Researcher: A cysteine sits in the mostly helical site on our target, a VWFA domain-containing protein from the Terrabacteria group.

The target sequence is: MQLYHREVQAFQIPVPWLLGVTVDCTASISNRDFAIAKDQLIKFLVATHLRGRSLPGLPSDFVSVTAFKDRRNIFGPPQPLNVVKMDNESHVAALCQWVNNLRNDGGSTALYDAIKIASSELVAMDSYLPYQYLKLVLAITDGGDNNSNTRLQDLSYFLNSNLCLSVIGVGSSASSQLSSISRYATSTHSIGNFGDLYQAMTISLGVVIERQGLIQL

The starting minibinder is: MRKLKITSADSVIAKKLVKYYLELLRDFLGENIASLEFEKDGKEYRATAIFDDETNEETLTIEKIS

The predicted pose of the binder on its target:
């Protein structure tokens, strides 16, 4: 089996995922772009659900979605959707509905706090999992952090952890953030617009799987 | 087919889901038909999306089933 940077190839790799996705909900993102971002994330969630149908015997993926604005507005869906078992179609649909209802009305960007909160959700869930999962926080932002209590250097946690970090920066305003965070991330990706987000998420997974050596079977 | 509960939204999310089901089932498994059943306001519905390879067109229907 070869790893390719194509979206279909990443979803066909028989490694179960424990993912934390952080979603930038700030007002700097236009309403049109945010609608596209939500659609791309929903497509990714559906693909994650459906890959289990094409990979019999693979344990279910788990996905947690964390929306972020300022440091007082970092949140996910209520239980039992705080971490979704992705083979549960009704919970996946409810998560997609929750994503579709997100609003881009945040005034500040608490990216590092969102990453920390998403990490905590994954660590809590990991304690219940019987298998070795790919554990990844996948952060999406259109700009730089300007509002977190968590400092950039606190992300050194990822250097000494089985929990990986990937960051997707959208547009030119995110480039400085990607540069500064790259030393703590397994991958960073720059895309010009949210229309490429689904593909970027898929590529990010593929790169992390490859770099963690999870496909040598 | 599995039933989805769509509690506070109209049929918009069901249409999005079945559209992505069709696109992704075509990519993953080569299938040209996707459907899902959902409940809204105590009534059951079926959303069906079909891709016709000859016309290269997608058709989406929603029908009440109870």
């Amino acid at each position: 089996m070869q790893l390719y940077h194509r979206e279909v190839q990443a979803f066909q790799i028989p490694v179960p995922w424990l993912l934390g996705v952080t979603v930038d909900c700030t007002a700097s993102i236009s309403n049109r772009d945010f609608a596209i971002a939500k659609d791309q994330l929903i497509k990714f969630l559906v693909a994650t659900h459906l890959r289990g149908r094409s990979l019999p015997g693979l344990p279910s993926d788990f996905v947690s979605v964390t929306a972020f604005k300022d440091r007082r507005n970092i949140f996910g869906p209520p239980q039992p959707l705080n971490v979704v078992k992705m083979d549960n179609e009704s919970h996946v649909a409810a998560l997609c509905q929750w994503v579709n209802n997100l609003r881009n009305d945040g005034g500040s960007t608490a990216l590092y706090d969102a990453i920390k909160i998403a990490s905590s959700e994954l660590v809590a869930m990991d304690s219940y999992l019987p298998y070795q999962y790919l554990k990844l926080v996948l952060a999406i932002t259109d700009g730089g952090d300007n509002n977190s209590n968590t400092r950039l250097q606190d992300l050194s946690y990822f250097l000494n952890s089985n929990l990986c970090l990937s960051v997707i920066g959208v547009g030119s305003s995110a480039s400085s953030q990607l540069s500064s965070i790259s030393r703590y991330a397994t991958s960073t990706h720059s895309i010009g617009n949210f229309g490429d987000l689904y593909q970027a998420m898929t590529i990010s997974l593929g790169v992390v799987i490859e770099r963690q050596g999870l496909i040598q079977l | 087919m599995r039933k989805l509960k769509i509690t506070s939204a109209d049929s918009v999310i069901a249409k999005k889901l079945v559209k992505y089901y069709l696109e992704l089932l075509r990519d993953f498994l080569g299938e040209n038909i996707a459907s899902l059943e959902f409940e809204k306001d105590g009534k059951e519905y079926r959303a069906t999306a079909i891709f016709d390879d000859e016309t290269n067109e997608e058709t989406l229907t929603i029908e009440k089933i109870s």

How do they meet?

Modeller: Every structure and outcome here is computed, so the verdicts reflect predicted interfaces and not measured affinities. The binder's first helix supplies most contacts. Its I13 and L17 rest against that cysteine, target C96, while its Y20, Y21, L24, L25 and F28 cover a patch around target V46 and L50. Binder K16 and E23 form salt bridges with target D39 and K43, respectively.

Researcher: What does changing the binder's R to Q at position 2 do?

Modeller: It is expected to hurt. The loop arginine has no consistent partner, whereas glutamine lies against target R53 and hydrogen-bonds to it. Elsewhere, binder Y20 loses its hydrogen bond to the backbone of target D39, though that trade doesn't clearly explain the decline.

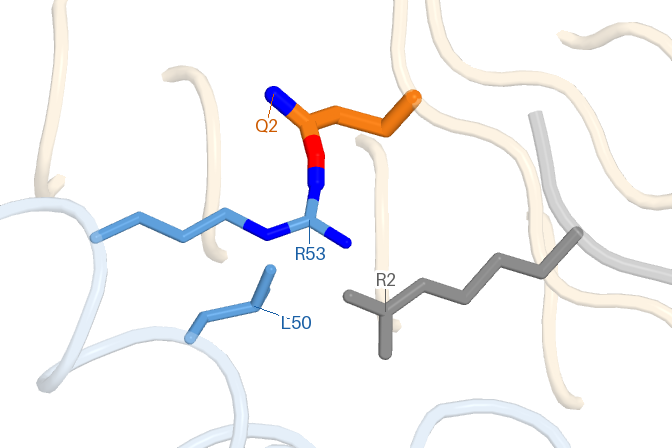
R to Q at position 2, with the old binder overlaid on the new pose, the old side chain gray, the new one orange, and target L50 and R53 blue. These views use one predicted model apiece and draw its polar contacts as dashes; the discussion ignores those that don't recur across predictions.

Researcher: And Y to K at position 20?

Modeller: That is expected to hurt badly. Tyrosine lies across target I42, K43 and V46, but with lysine the binder cannot be placed reliably. Losing a broad ring over those side chains is a plausible cause.

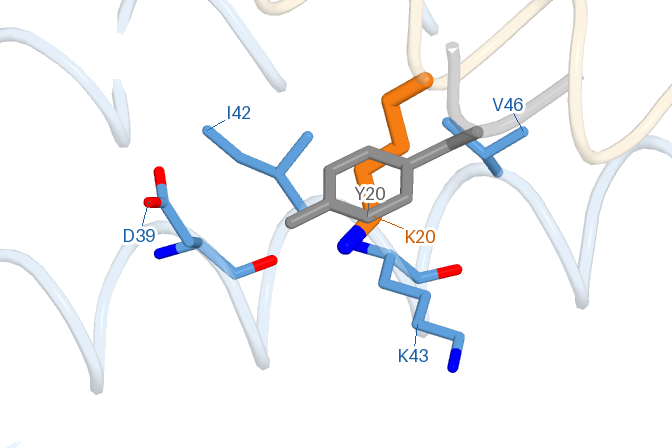
Y to K at position 20, with the variant overlaid on the earlier design's pose beside target D39, I42, K43 and V46.

Researcher: How about K to Y at position 16?

Modeller: Expect it to hurt a great deal. Lysine pairs with target D39 and hydrogen-bonds to target N100, while the tyrosine design has no dependable docking arrangement. I infer that a positive charge matters beside that aspartate.

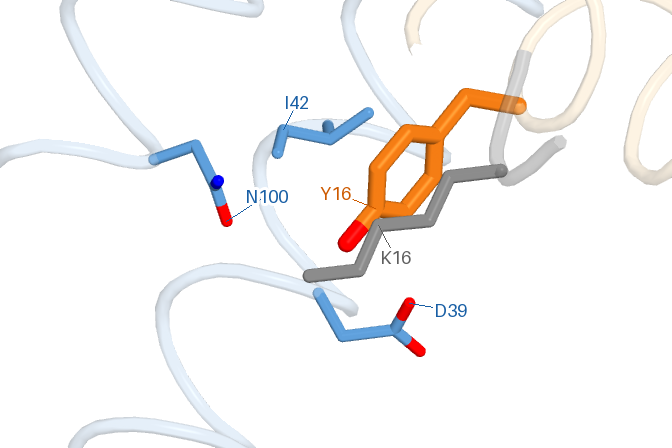
K to Y at position 16, with target D39, I42 and N100.

Researcher: What happens with F to L at position 28?

Modeller: The edit is expected to hurt severely. Phenylalanine nestles among target F11, A47, L50 and R51. Leucine is also hydrophobic, yet leaves the binder's placement uncertain, suggesting that the ring's size or shape matters.

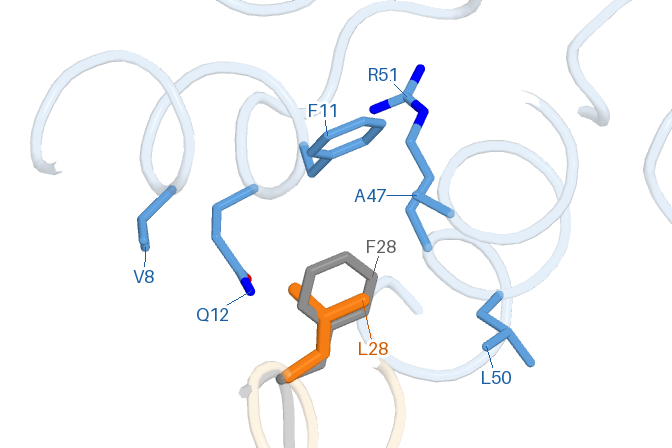
F to L at position 28, with target V8, F11, Q12, A47, L50 and R51.

Researcher: What about S to M at position 8?

Modeller: This is expected to help, and the design becomes the parent sequence on which edits are made. Serine, on the first strand, only grazes target Q97; methionine grazes both it and target A93. Binder A9 gains a backbone hydrogen bond to target Q97, and binder L29 meets target R53. The benefit may come from how the binder settles, since methionine itself touches so little.

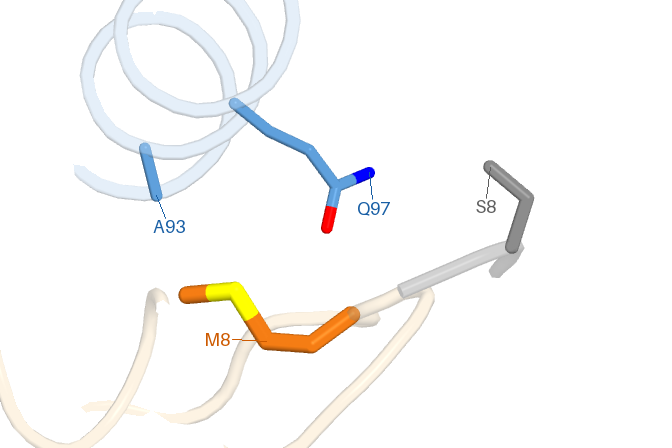
S to M at position 8, with the old binder overlaid on the new pose beside target A93 and Q97.

Researcher: How does F to R at position 28 compare with that parent sequence?

Modeller: It is expected to hurt greatly. Arginine keeps contact with target F11 and hydrogen-bonds to target Y198, but gives up target A47, L50 and R51. Binder L29 also leaves target R53. The polar bond apparently cannot replace the ring's packing.

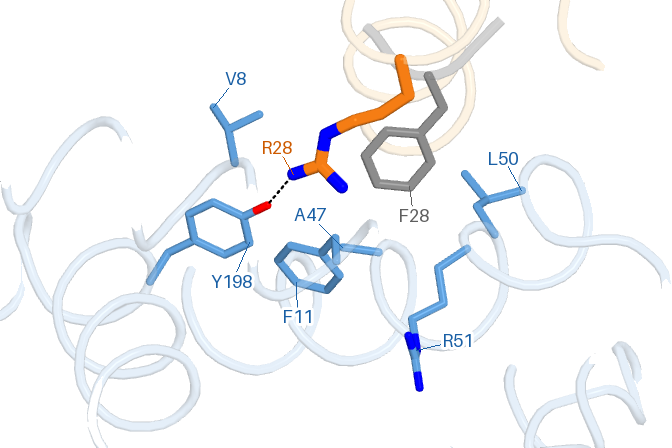
F to R at position 28, with target V8, F11, A47, L50, R51 and Y198.

Researcher: And D to L at position 27?

Modeller: Leucine there is expected to hurt. Aspartate only brushes target Y4 and V8, while leucine presses against both and target E7. The added contact leaves this outcome unexplained.

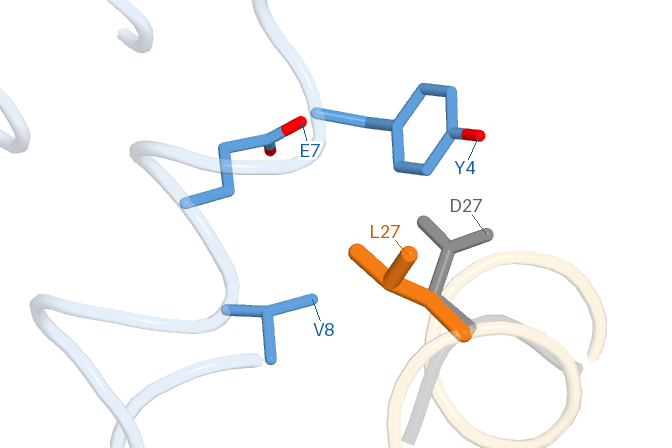
D to L at position 27, with target Y4, E7 and V8.

Researcher: What comes of Y to M at position 20?

Modeller: We should expect it to hurt a lot. Methionine retains target I42 and K43 but misses V46 and the backbone bond to D39. Binder A9 also loses its bond to target Q97, and binder L17 slips off target A93. Together with the lysine design, this suggests a flexible chain is a poor substitute for the ring.

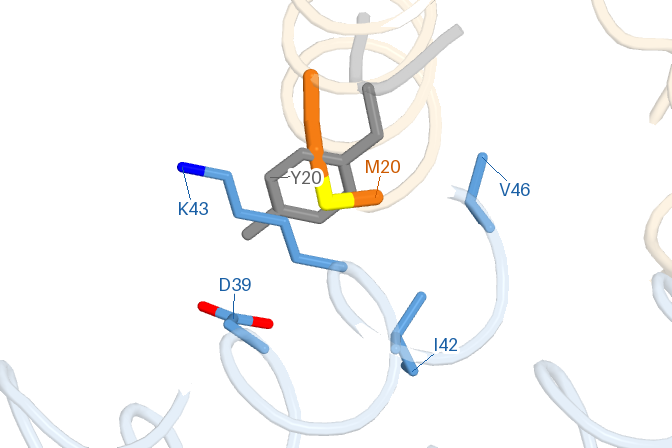
Y to M at position 20, with target D39, I42, K43 and V46.

Researcher: How does F to E at position 28 fare?

Modeller: It is expected to hurt. Glutamate abandons the ring's contacts and merely skims target Q12 and S54, while binder L29 loses target R53 and S54. Lost packing again seems responsible, though the contacts don't show why the setback is milder than with arginine.

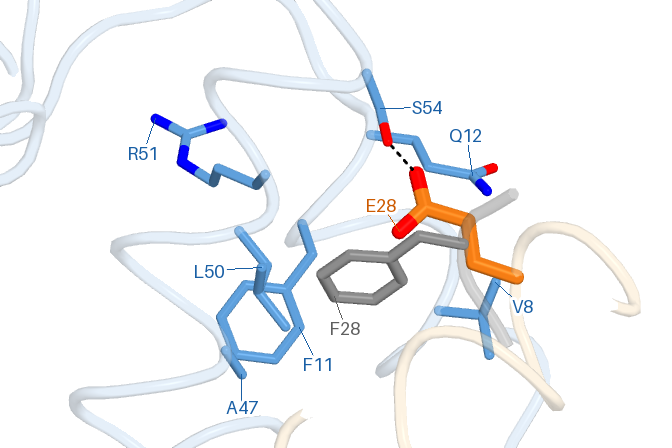
F to E at position 28, with target V8, F11, Q12, A47, L50, R51 and S54.

Researcher: What about L to E at position 17?

Modeller: That edit is expected to hurt sharply. Leucine sits against target A93 and C96, and with glutamate no convincing complex emerges. It probably loses a close nonpolar fit, and burying a charge there would be costly.

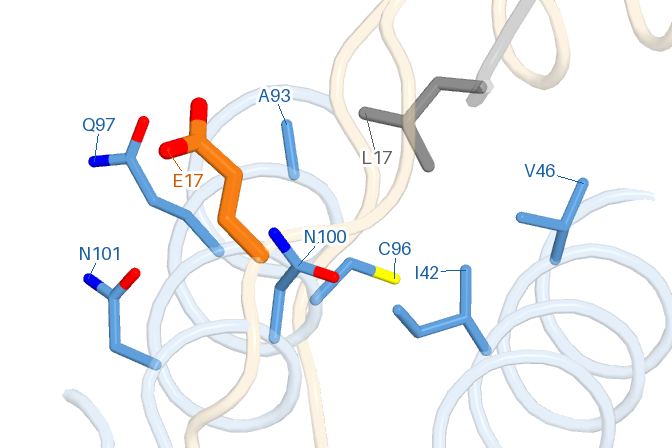
L to E at position 17, with the variant overlaid on the earlier design's pose beside target I42, V46, A93, C96, Q97, N100 and N101.

Researcher: And Y to E at position 21?

Modeller: Expect this to hurt. Glutamate keeps target L50 and forms a salt bridge with target R53, but loses target V46. Binder K16 stops packing against target D39, binder Y20 swaps its bond to that residue for packing, and binder L29 leaves target R53. The new charge pair seemingly fails to repay those losses.

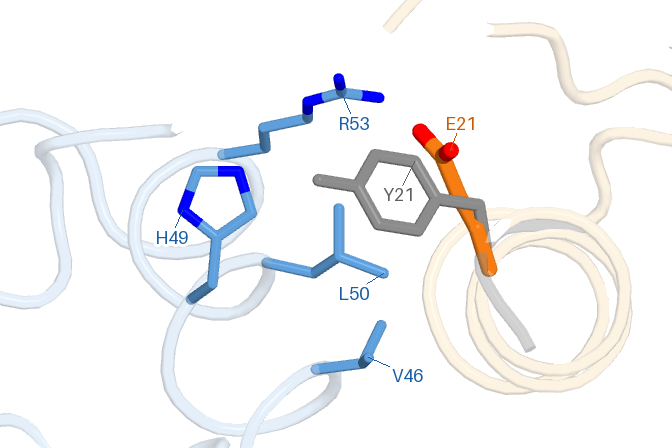
Y to E at position 21, with target V46, H49, L50 and R53.

Researcher: What does E to K at position 23 do?

Modeller: Reversing that charge is expected to hurt badly. Glutamate forms a salt bridge with target K43, whereas the lysine design finds no clear position on the target. Losing the attraction is a likely reason, perhaps compounded by repulsion.

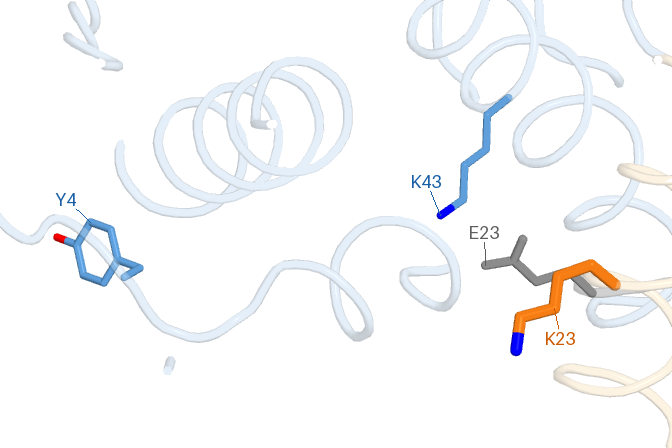
E to K at position 23, with target Y4 and K43.

Researcher: How about K to N at position 16?

Modeller: It is expected to hurt heavily. Lysine reaches target D39 and N100, but with the shorter, neutral asparagine, the docking is unresolved. Like tyrosine, asparagine can hydrogen-bond but cannot form a salt bridge, which points again to charge.

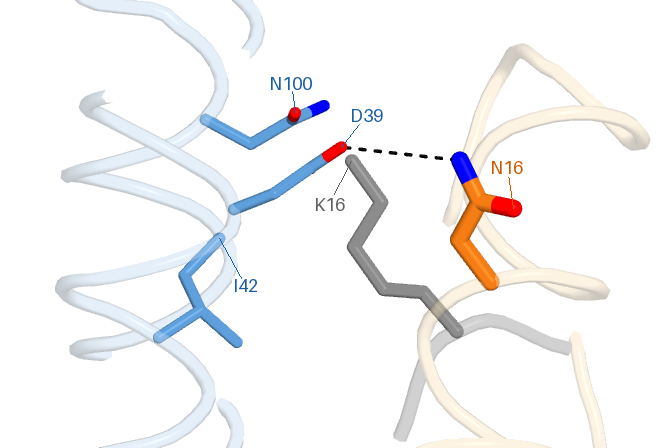
K to N at position 16, with target D39, I42 and N100.

Researcher: What is the outlook for E to Y at position 23?

Modeller: Tyrosine is expected to hurt a great deal. The acidic partner for target K43 is gone, and the modelled arrangement is too uncertain to read. Since a neutral replacement also suffers, the missing salt bridge may suffice to explain both designs.

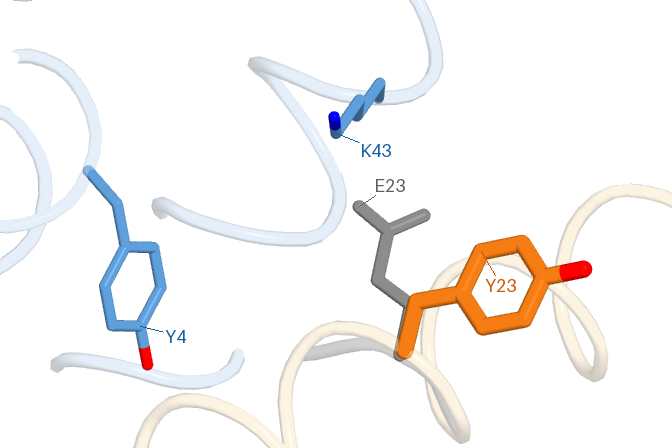
E to Y at position 23, with target Y4 and K43.

Researcher: And L to A at position 17?

Modeller: Expect that to hurt severely. Without leucine against target A93 and C96, the binder has no well-defined placement. Alanine is nonpolar too, but presumably too short to fill the space.

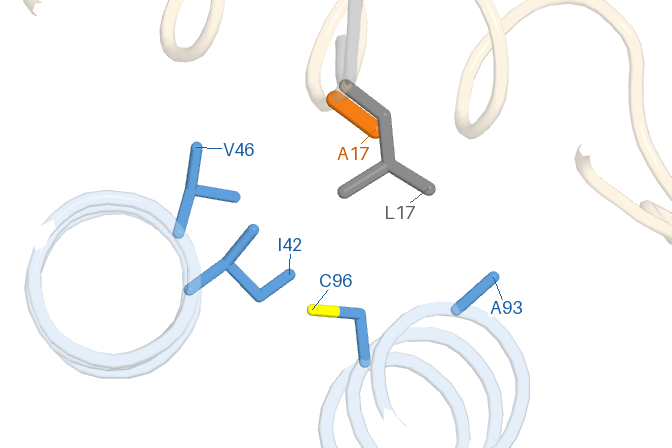
L to A at position 17, with target I42, V46, A93 and C96.

Researcher: What happens with L to Y at position 17?

Modeller: It is expected to hurt greatly. Tyrosine keeps target A93 and C96 and adds V46 and V92. Binder R2 and M8 gain packing too, while binder Y20 loses its bond to target D39. These contacts don't account for so large a drop, though the replacements here collectively suggest that leucine's size and nonpolar shape suit the space.

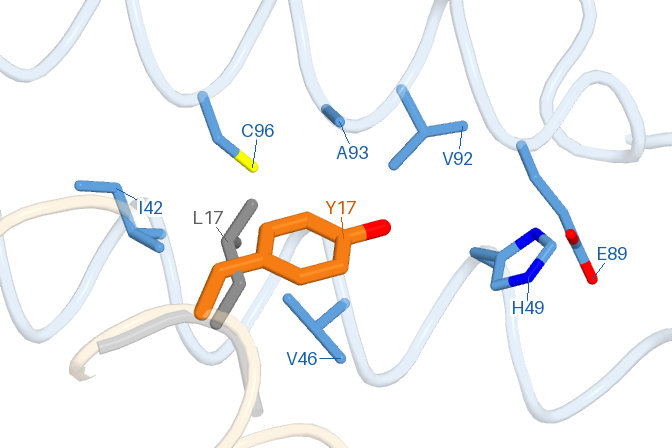
L to Y at position 17, with target I42, V46, H49, E89, V92, A93 and C96.

Researcher: How does F to I at position 28 fare?

Modeller: Isoleucine is expected to hurt a lot. Of the ring's partners, it keeps only target L50. Binder Y20 loses its bond to target D39, and binder L29 parts from target R53. As with leucine, a branched chain seems unable to cover what the flat ring does.

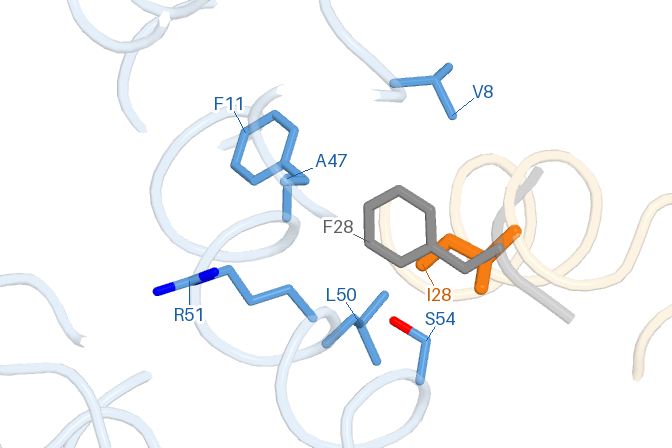
F to I at position 28, with target V8, F11, A47, L50, R51 and S54.

Researcher: What about L to F at position 24?

Modeller: This is expected to help greatly, and the design becomes the parent sequence. Leucine touches target K43, V46, A47 and L50; phenylalanine keeps A47 and L50 and trades the others for target F11 and R51. Binder F28 exchanges target A47 for Q12, and binder M8 settles against target Q97. Binder L25 loses target L50, and binder Y20 its bond to target D39, so that bond appears dispensable. Another ring beside target F11 plausibly fills this patch better.

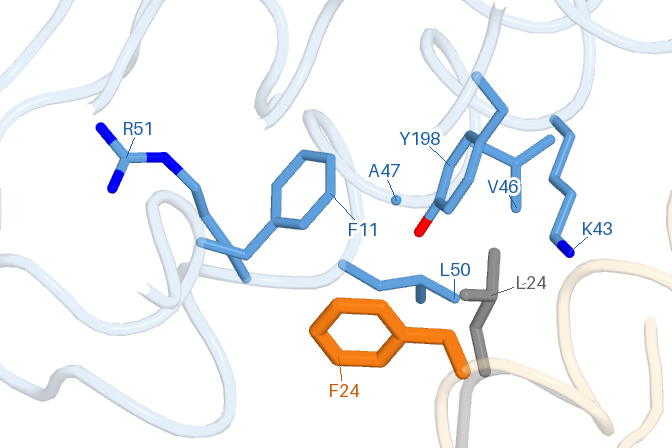
L to F at position 24, with target F11, K43, V46, A47, L50, R51 and Y198.

Researcher: Which design is best overall?

Modeller: The one combining S to M at position 8 with L to F at position 24. It is predicted to be far better than the start, and its interface is modelled with confidence.

Its sequence is: MRKLKITMADSVIAKKLVKYYLEFLRDFLGENIASLEFEKDGKEYRATAIFDDETNEETLTIEKIS

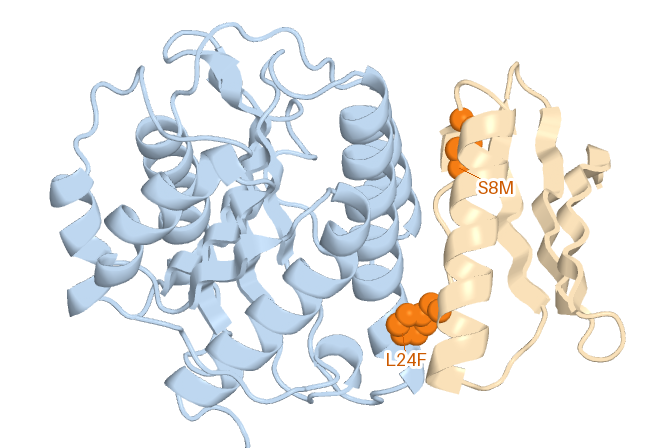
The whole final complex, with the target pale blue, the binder pale orange and side chains that differ from the start as orange spheres.

Researcher: So what does this target want from a binder?

Modeller: The predictions favor a helix with an aromatic face: binder F24 and F28 around target F11, binder Y20 across target I42, K43 and V46, and binder Y21 over target V46 and L50. They also favor medium-sized, nonpolar L17 against target A93 and C96, positive K16 opposite target D39, and negative E23 opposite target K43. On the binder's strand, methionine is preferred to serine at position 8, with neighbouring T7 and A9 making backbone hydrogen bonds to target Q97.

They argue against removing either salt bridge, replacing the rings at binder positions 20, 21 and 28 with nonaromatic chains, or making position 17 smaller, bulkier or charged. Extra contact alone is a poor guide, as glutamine at position 2 and leucine at position 27 both touch more of the target and are still expected to hurt.